A proline in a loop of the target sits in the middle of the site considered here, with a short helix to one side and a strand nearby. The target is a BamE domain-containing protein from Brevundimonas, and the binder is a nanobody. All structures and outcomes below are predictions, not experimental results.

Target sequence: MIRLTSAAFAAALVLSGCASIGTNYNPAVLAQLTPGMTEAEVIARMGTPNSRTVLHDGTTSLMWLHSSATAFGTGGAKSAAILLDRDGRFVRVITTTETKLN

Starting nanobody: QVQLVESGGGVVQAGGSLRLSCAASGSTSRINAMAWYRQAPGNVRRLVAAINVATGFTNYEDSVRGRFTISRDNAENTVSLQMNSLKPEDTAIYYCNVYILSPNGFGGEDSWGQGTQVTVSS

Computed backbone of the complex, before any changes:
Amino acid sequence: MIRLTSAAFAAALVLSGCASIGTNYNPAVLAQLTPGMTEAEVIARMGTPNSRTVLHDGTTSLMWLHSSATAFGTGGAKSAAILLDRDGRFVRVITTTETKLN
Amino acid sequence: QVQLVESGGGVVQAGGSLRLSCAASGSTSRINAMAWYRQAPGNVRRLVAAINVATGFTNYEDSVRGRFTISRDNAENTVSLQMNSLKPEDTAIYYCNVYILSPNGFGGEDSWGQGTQVTVSS
């Protein structure tokens, strides 16, 4: 039985000369998200979220996080979190972040 | 901020039609989507229809799909809701909403109108 480890993931990323983690969503898509979109429609535009959390009031948070770095020291990180209502429909963007590495 | 003024509400018999209108003014350049919500007595406010400003994509509550049409006048920041084949269960206060998406990490925000009453008699 072969088990994946954190070291195996890190080694594979380093060997490619470019390392990235998470779903590389297009930040411009956030402006296309429209109140009432289904979860499937959101995912079709944003890609598979890194996490999905059902909150205590029955609403759902979806989060995308993407980070990357090259051997030349370029890259960055970005994240977005959105809220779905109790029927699984888009309500709003909760927050976004973006950091560039020169 | 954005100021919203609704109009077009009233009393109508079942099977009739109404057209709601909402004019947005003020800081309108960041409006991402415009929408109509409604609130029946004793219920929470629920989305009826929404339209994305950039893409024209529309969403409708299942119970109104095919009967209601949301549209936007690109020149005037005005959103309308054409309501056909009205039913008594459509009776509610209808609220205009704008959804504003900030580019700098603050997320999305809503602005609301004061509401306009729609009453559908049987």

Residues are numbered sequentially along each chain, not by an antibody scheme. Initially, the binder's CDR1 and CDR2 meet the target's helix (Leu30 to Gln32) and the loop around Pro35, while CDR3 lies along the strand bearing Arg92. Each candidate mutates the working design, the best binder so far, and is compared with it.

The first candidate, Asp110→Gln, replaces a CDR3 residue that forms a salt bridge with target Arg92. When it is put into the binder, predicted affinity falls sharply. No reliable binding arrangement emerges, probably because neutral glutamine cannot supply the opposing charge.

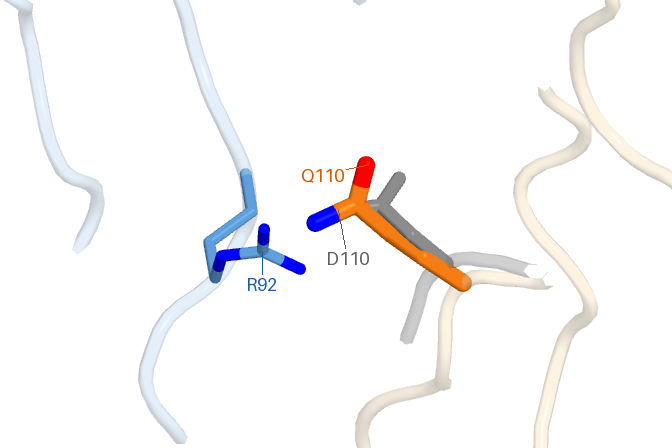
Asp110→Gln overlaid on the earlier pose near target Arg92, with the old side chain gray, the new one orange and target residues blue. Throughout, dashed lines are the polar contacts of just the one model drawn; some don't hold up in repeat predictions, and the text doesn't count them.

Asn52→Phe alters a CDR2 residue that hydrogen-bonds to the backbone of target Ala31 and Gln32, and both bonds to and rests against Thr34. In terms of predicted binding, it is a long step backward. The complex becomes uncertain; the ring cannot replace those bonds and may be too bulky.

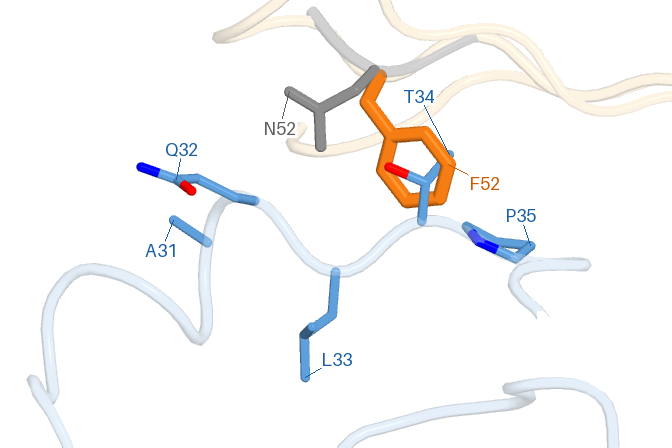
Asn52→Phe overlaid on the earlier pose, with target Ala31 to Pro35.

In Leu101→Met/Phe106→Asn/Gly107→His, all in CDR3, the leucine nestles against target Leu30, Ala31 and Val93, while the other two only graze the strand. Carrying these mutations, the binder is predicted to be severely impaired. Methionine retains only Val93, the other replacements remain peripheral, and binder Asn52 and Gly105 lose bonds to target Ala31 and Thr95. A poorer hydrophobic fit may contribute, though the mutations are not separated.

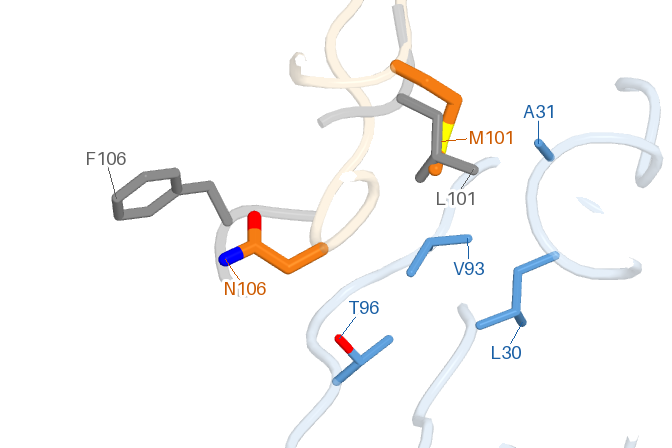
Leu101→Met and Phe106→Asn, with target Leu30, Ala31, Val93 and Thr96.

Asn32→Asp/Gly105→Glu/Gly107→Phe changes a CDR1 residue bonded to the backbone of target Ala31, a glycine whose backbone bonds to Thr95, and the lightly touching Gly107. With these installed, computed affinity drops steeply. No dependable pose is found, and either added charge or lost glycine flexibility could be responsible.

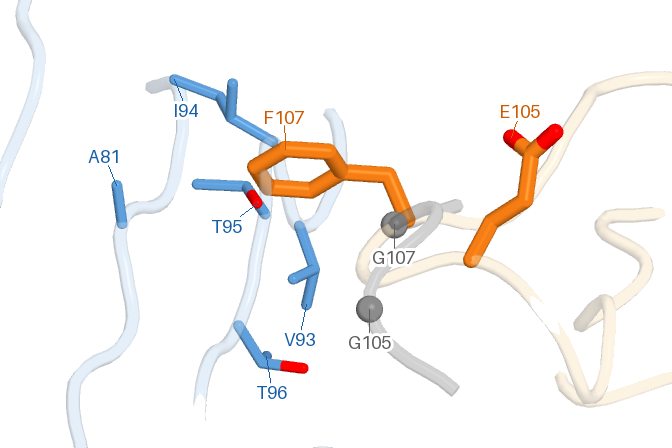
Gly105→Glu and Gly107→Phe overlaid on the earlier pose, with target Ala81 and Val93 to Thr96.

Leu101→Val shortens the side chain lying against target Leu30, Ala31 and Val93. For modelled binding, this is a step backward. Valine holds no lasting contact, and binder Leu47 replaces Tyr99 against target Pro35. Hydrophobicity without leucine's reach appears insufficient.

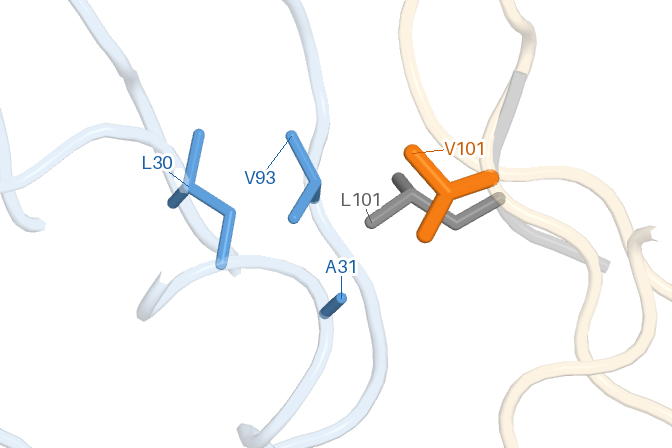
Leu101→Val, with target Leu30, Ala31 and Val93.

Asn59→Trp/Leu101→Val/Gly105→Gln combines that shortening with changes to Gly105, bonded to target Thr95, and CDR2's Asn59, which bonds to the backbone of target Thr34 and Pro35 and touches Gly36. The resulting binder is predicted to be greatly weakened. Its placement is uncertain. Since valine alone costs less, one or both of the other mutations probably add to the damage.

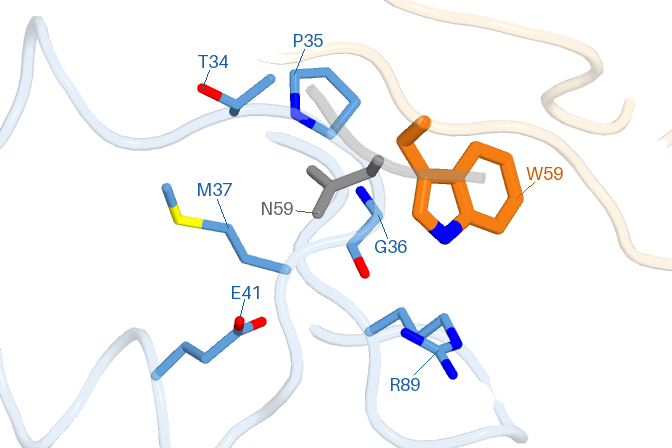
Asn59→Trp, with target Thr34 to Met37, Glu41 and Arg89.

Glu109→Asp trims a CDR3 residue with no persistent target contact. When it is introduced, predicted affinity falls. Aspartate makes no stable contact either, so the contacts leave the loss unexplained.

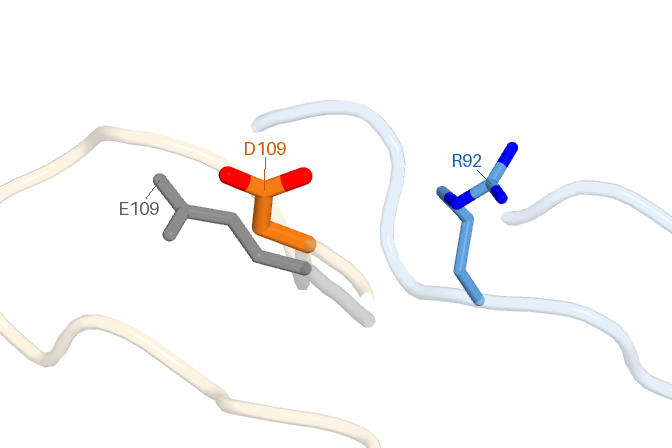
Glu109→Asp, with target Arg92.

Asn52→Ser puts a smaller polar group at the position bonded to target Ala31, Gln32 and Thr34. In computed binding, it is a setback. Serine merely rests against Thr34, and binder Gly105 loses its bond to target Thr95, although binder Leu47 meets target Pro35 and binder Asp62 pairs with target Arg89. Serine seems easier to accommodate than phenylalanine, but too short to reproduce the amide's bonds.

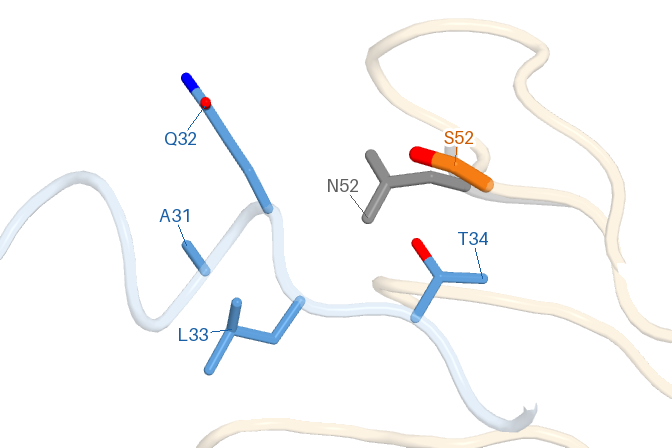
Asn52→Ser, with target Ala31 to Thr34.

Leu101→Arg brings a charge to the residue that fits against target Leu30, Ala31 and Val93. Carrying it, the binder is expected to bind far more weakly. Arginine finds no consistent partner, and binder Leu47 again displaces Tyr99 at target Pro35. This nonpolar patch presumably cannot compensate for stripping water from a charged group.

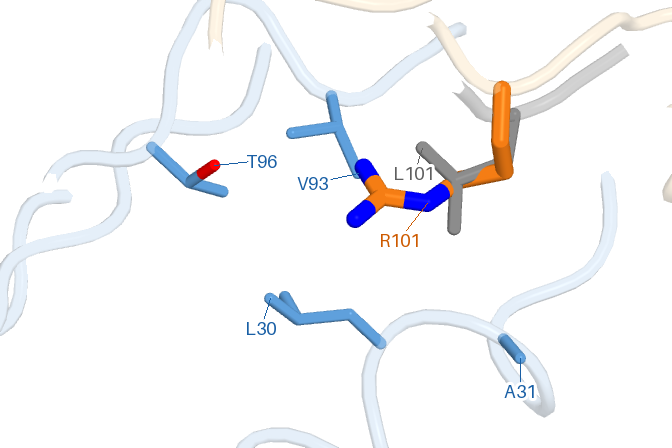
Leu101→Arg, with target Leu30, Ala31, Val93 and Thr96.

Pro103→Gly loosens CDR3 at a residue without sustained target contact. With this mutation, predicted affinity roughly holds, and the working design is retained. Glycine brushes target Thr96, binder Gly105 shifts its bond from target Thr95 to Thr96, and binder Leu47 meets target Pro35. The loop apparently tolerates this small rearrangement.

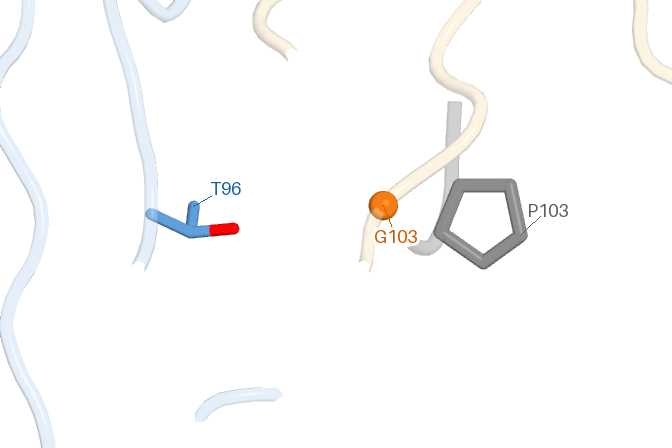
Pro103→Gly, with target Thr96.

Asn52→Ile exchanges the amide bonded to target Ala31, Gln32 and Thr34 for a branched hydrocarbon. In terms of predicted binding, it is a major step backward. As with phenylalanine, no credible pose results, suggesting that the exposed target backbone needs a polar partner.

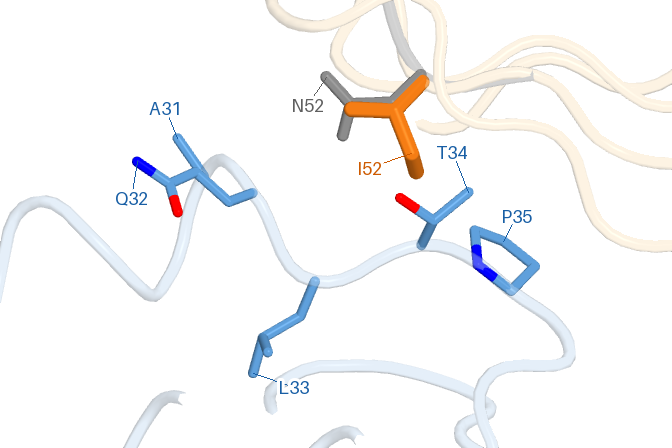
Asn52→Ile overlaid on the earlier pose, with target Ala31 to Pro35.

Gly108→Leu adds a side chain where CDR3's backbone hydrogen-bonds to target Arg92 and the backbone of Val93. Bearing it, the binder is impaired in modelled binding. Leucine leans on Arg92 and binder Leu47 reaches target Pro35, but the glycine's bonds disappear. A side chain probably obstructs the close approach of the backbones.

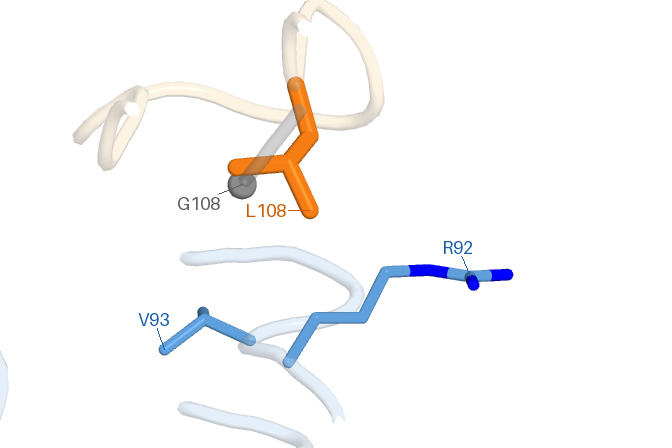
Gly108→Leu, with target Arg92 and Val93.

Gly108→Lys replaces the same glycine, bonded to target Arg92 and Val93, with a cation. When it is put in, computed affinity falls heavily. Lysine keeps no regular contact, although binder Pro103 gains a backbone bond to target Thr96 and Leu47 meets target Pro35. Repulsion from Arg92 may compound the cost of bulk.

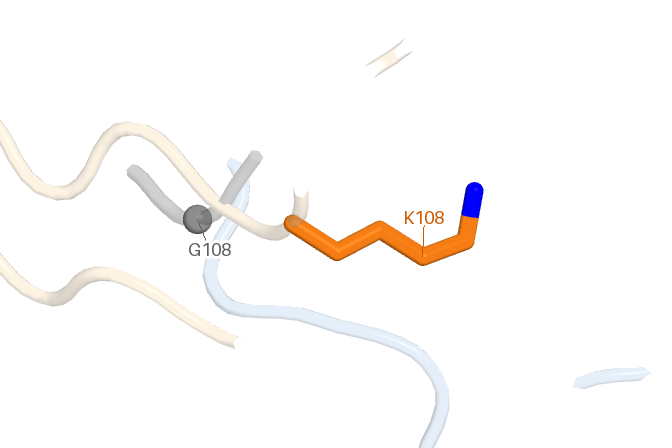
Gly108→Lys, with the old binder overlaid on the new pose and no target residue near enough to draw.

Leu101→Pro/Phe106→Arg/Gly107→Asp changes the leucine against target Leu30, Ala31 and Val93, together with its two neighbours that skim the strand. For predicted binding, this is a large step backward. The binder has no trustworthy pose. Losing leucine is a plausible cause, but proline's rigidity and the new charges may also matter.

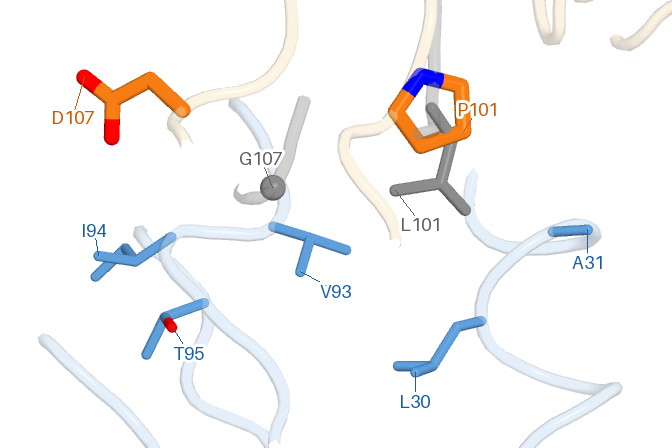
Leu101→Pro and Gly107→Asp overlaid on the earlier pose, with target Leu30, Ala31 and Val93 to Thr95.

Tyr99→Thr removes a CDR3 ring that lies against target Pro35, Phe90 and Arg92 and bonds to the backbone of Val93. Carrying it, the binder is improved in predicted binding and becomes the working design. Threonine contacts only Arg92, and binder Leu47 settles on target Pro35. Binder Asn52 trades its bond to target Thr34 for one to the Leu33 backbone, while binder Asn32 loses its bond to target Ala31. The smaller residue may let the surfaces seat better, though the contacts alone do not explain the gain.

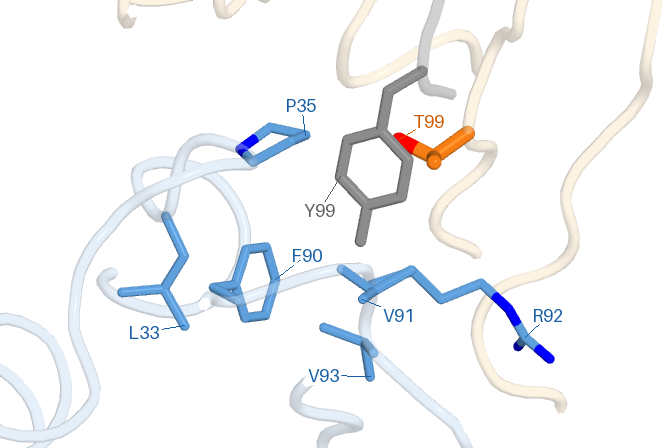
Tyr99→Thr, with target Leu33, Pro35 and Phe90 to Val93.

In Ala33→Asn/Phe57→Asp/Phe106→Tyr, the CDR1 alanine rests on target Pro35, CDR2's Phe57 covers target Thr34 and Met37, and Phe106 now grazes target Thr96. When these enter the binder, predicted affinity rises, and all three are carried forward. Asn33 keeps the Pro35 contact and bonds to the backbone of target Leu33, and binder Asn32 regains its bond to target Ala31. Asp57 only brushes Thr34, and Tyr106 has no enduring contact. The added backbone bonds are a plausible benefit, but no mutation can be credited individually.

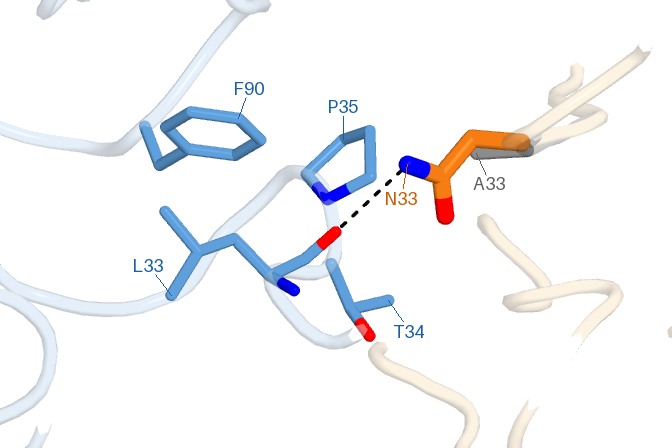
Ala33→Asn, with target Leu33, Thr34, Pro35 and Phe90.

Ala54→Ser/Glu109→Gln/Asp110→Ser alters a CDR2 alanine just touching target Ala31 and two acids, Glu109 glancing off target Arg92 and Asp110 forming the salt bridge with it. In modelled binding, the combination is a step backward. Ser54 gains a bond to the Ala31 backbone, but Gln109 drifts out of contact and Ser110 hardly reaches Arg92. The missing salt bridge is the likeliest cause, consistent with Asp110→Gln, although it is not isolated here.

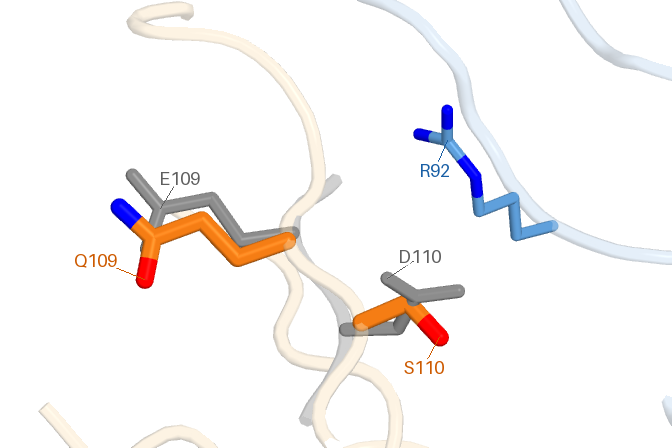
Glu109→Gln and Asp110→Ser, with target Arg92.

The best design overall therefore carries Ala33→Asn/Phe57→Asp/Tyr99→Thr/Phe106→Tyr. It is predicted to bind better than the starting nanobody, through a confidently modelled interface that also includes a salt bridge from framework Arg46 to target Asp87 and a bond from CDR3's Asn104 to the backbone of target Glu98.

Final nanobody: QVQLVESGGGVVQAGGSLRLSCAASGSTSRINNMAWYRQAPGNVRRLVAAINVATGDTNYEDSVRGRFTISRDNAENTVSLQMNSLKPEDTAIYYCNVTILSPNGYGGEDSWGQGTQVTVSS

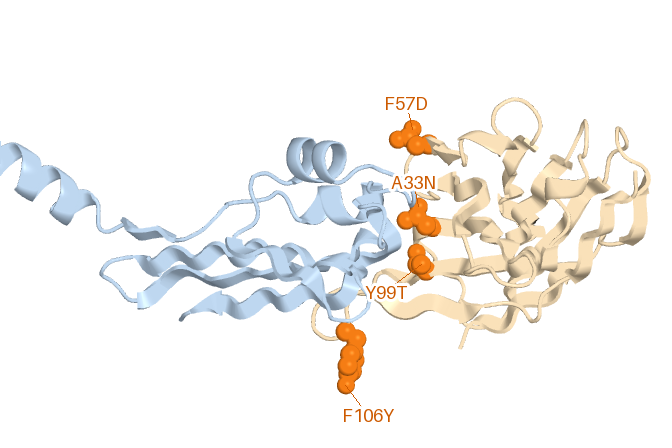
The final complex, with the target pale blue, the binder pale orange and side chains that differ from the start as orange spheres.

The predictions favor a binder that offers compact amides to the target's backbone from Ala31 to Pro35, most clearly at binder position 52 and, less certainly, at 32, 33 and 59. They favor leucine at 101 for the target's nonpolar Leu30, Ala31 and Val93, glycine at 108 for close backbone pairing with the strand, and aspartate at 110 opposite target Arg92. Threonine is preferred to tyrosine at 99, and Gly105 and Glu109 are best left in place. They disfavor hydrophobic or shortened side chains at 52, a shorter or charged residue at 101, bulk and especially positive charge at 108, and loss of the acid at 110.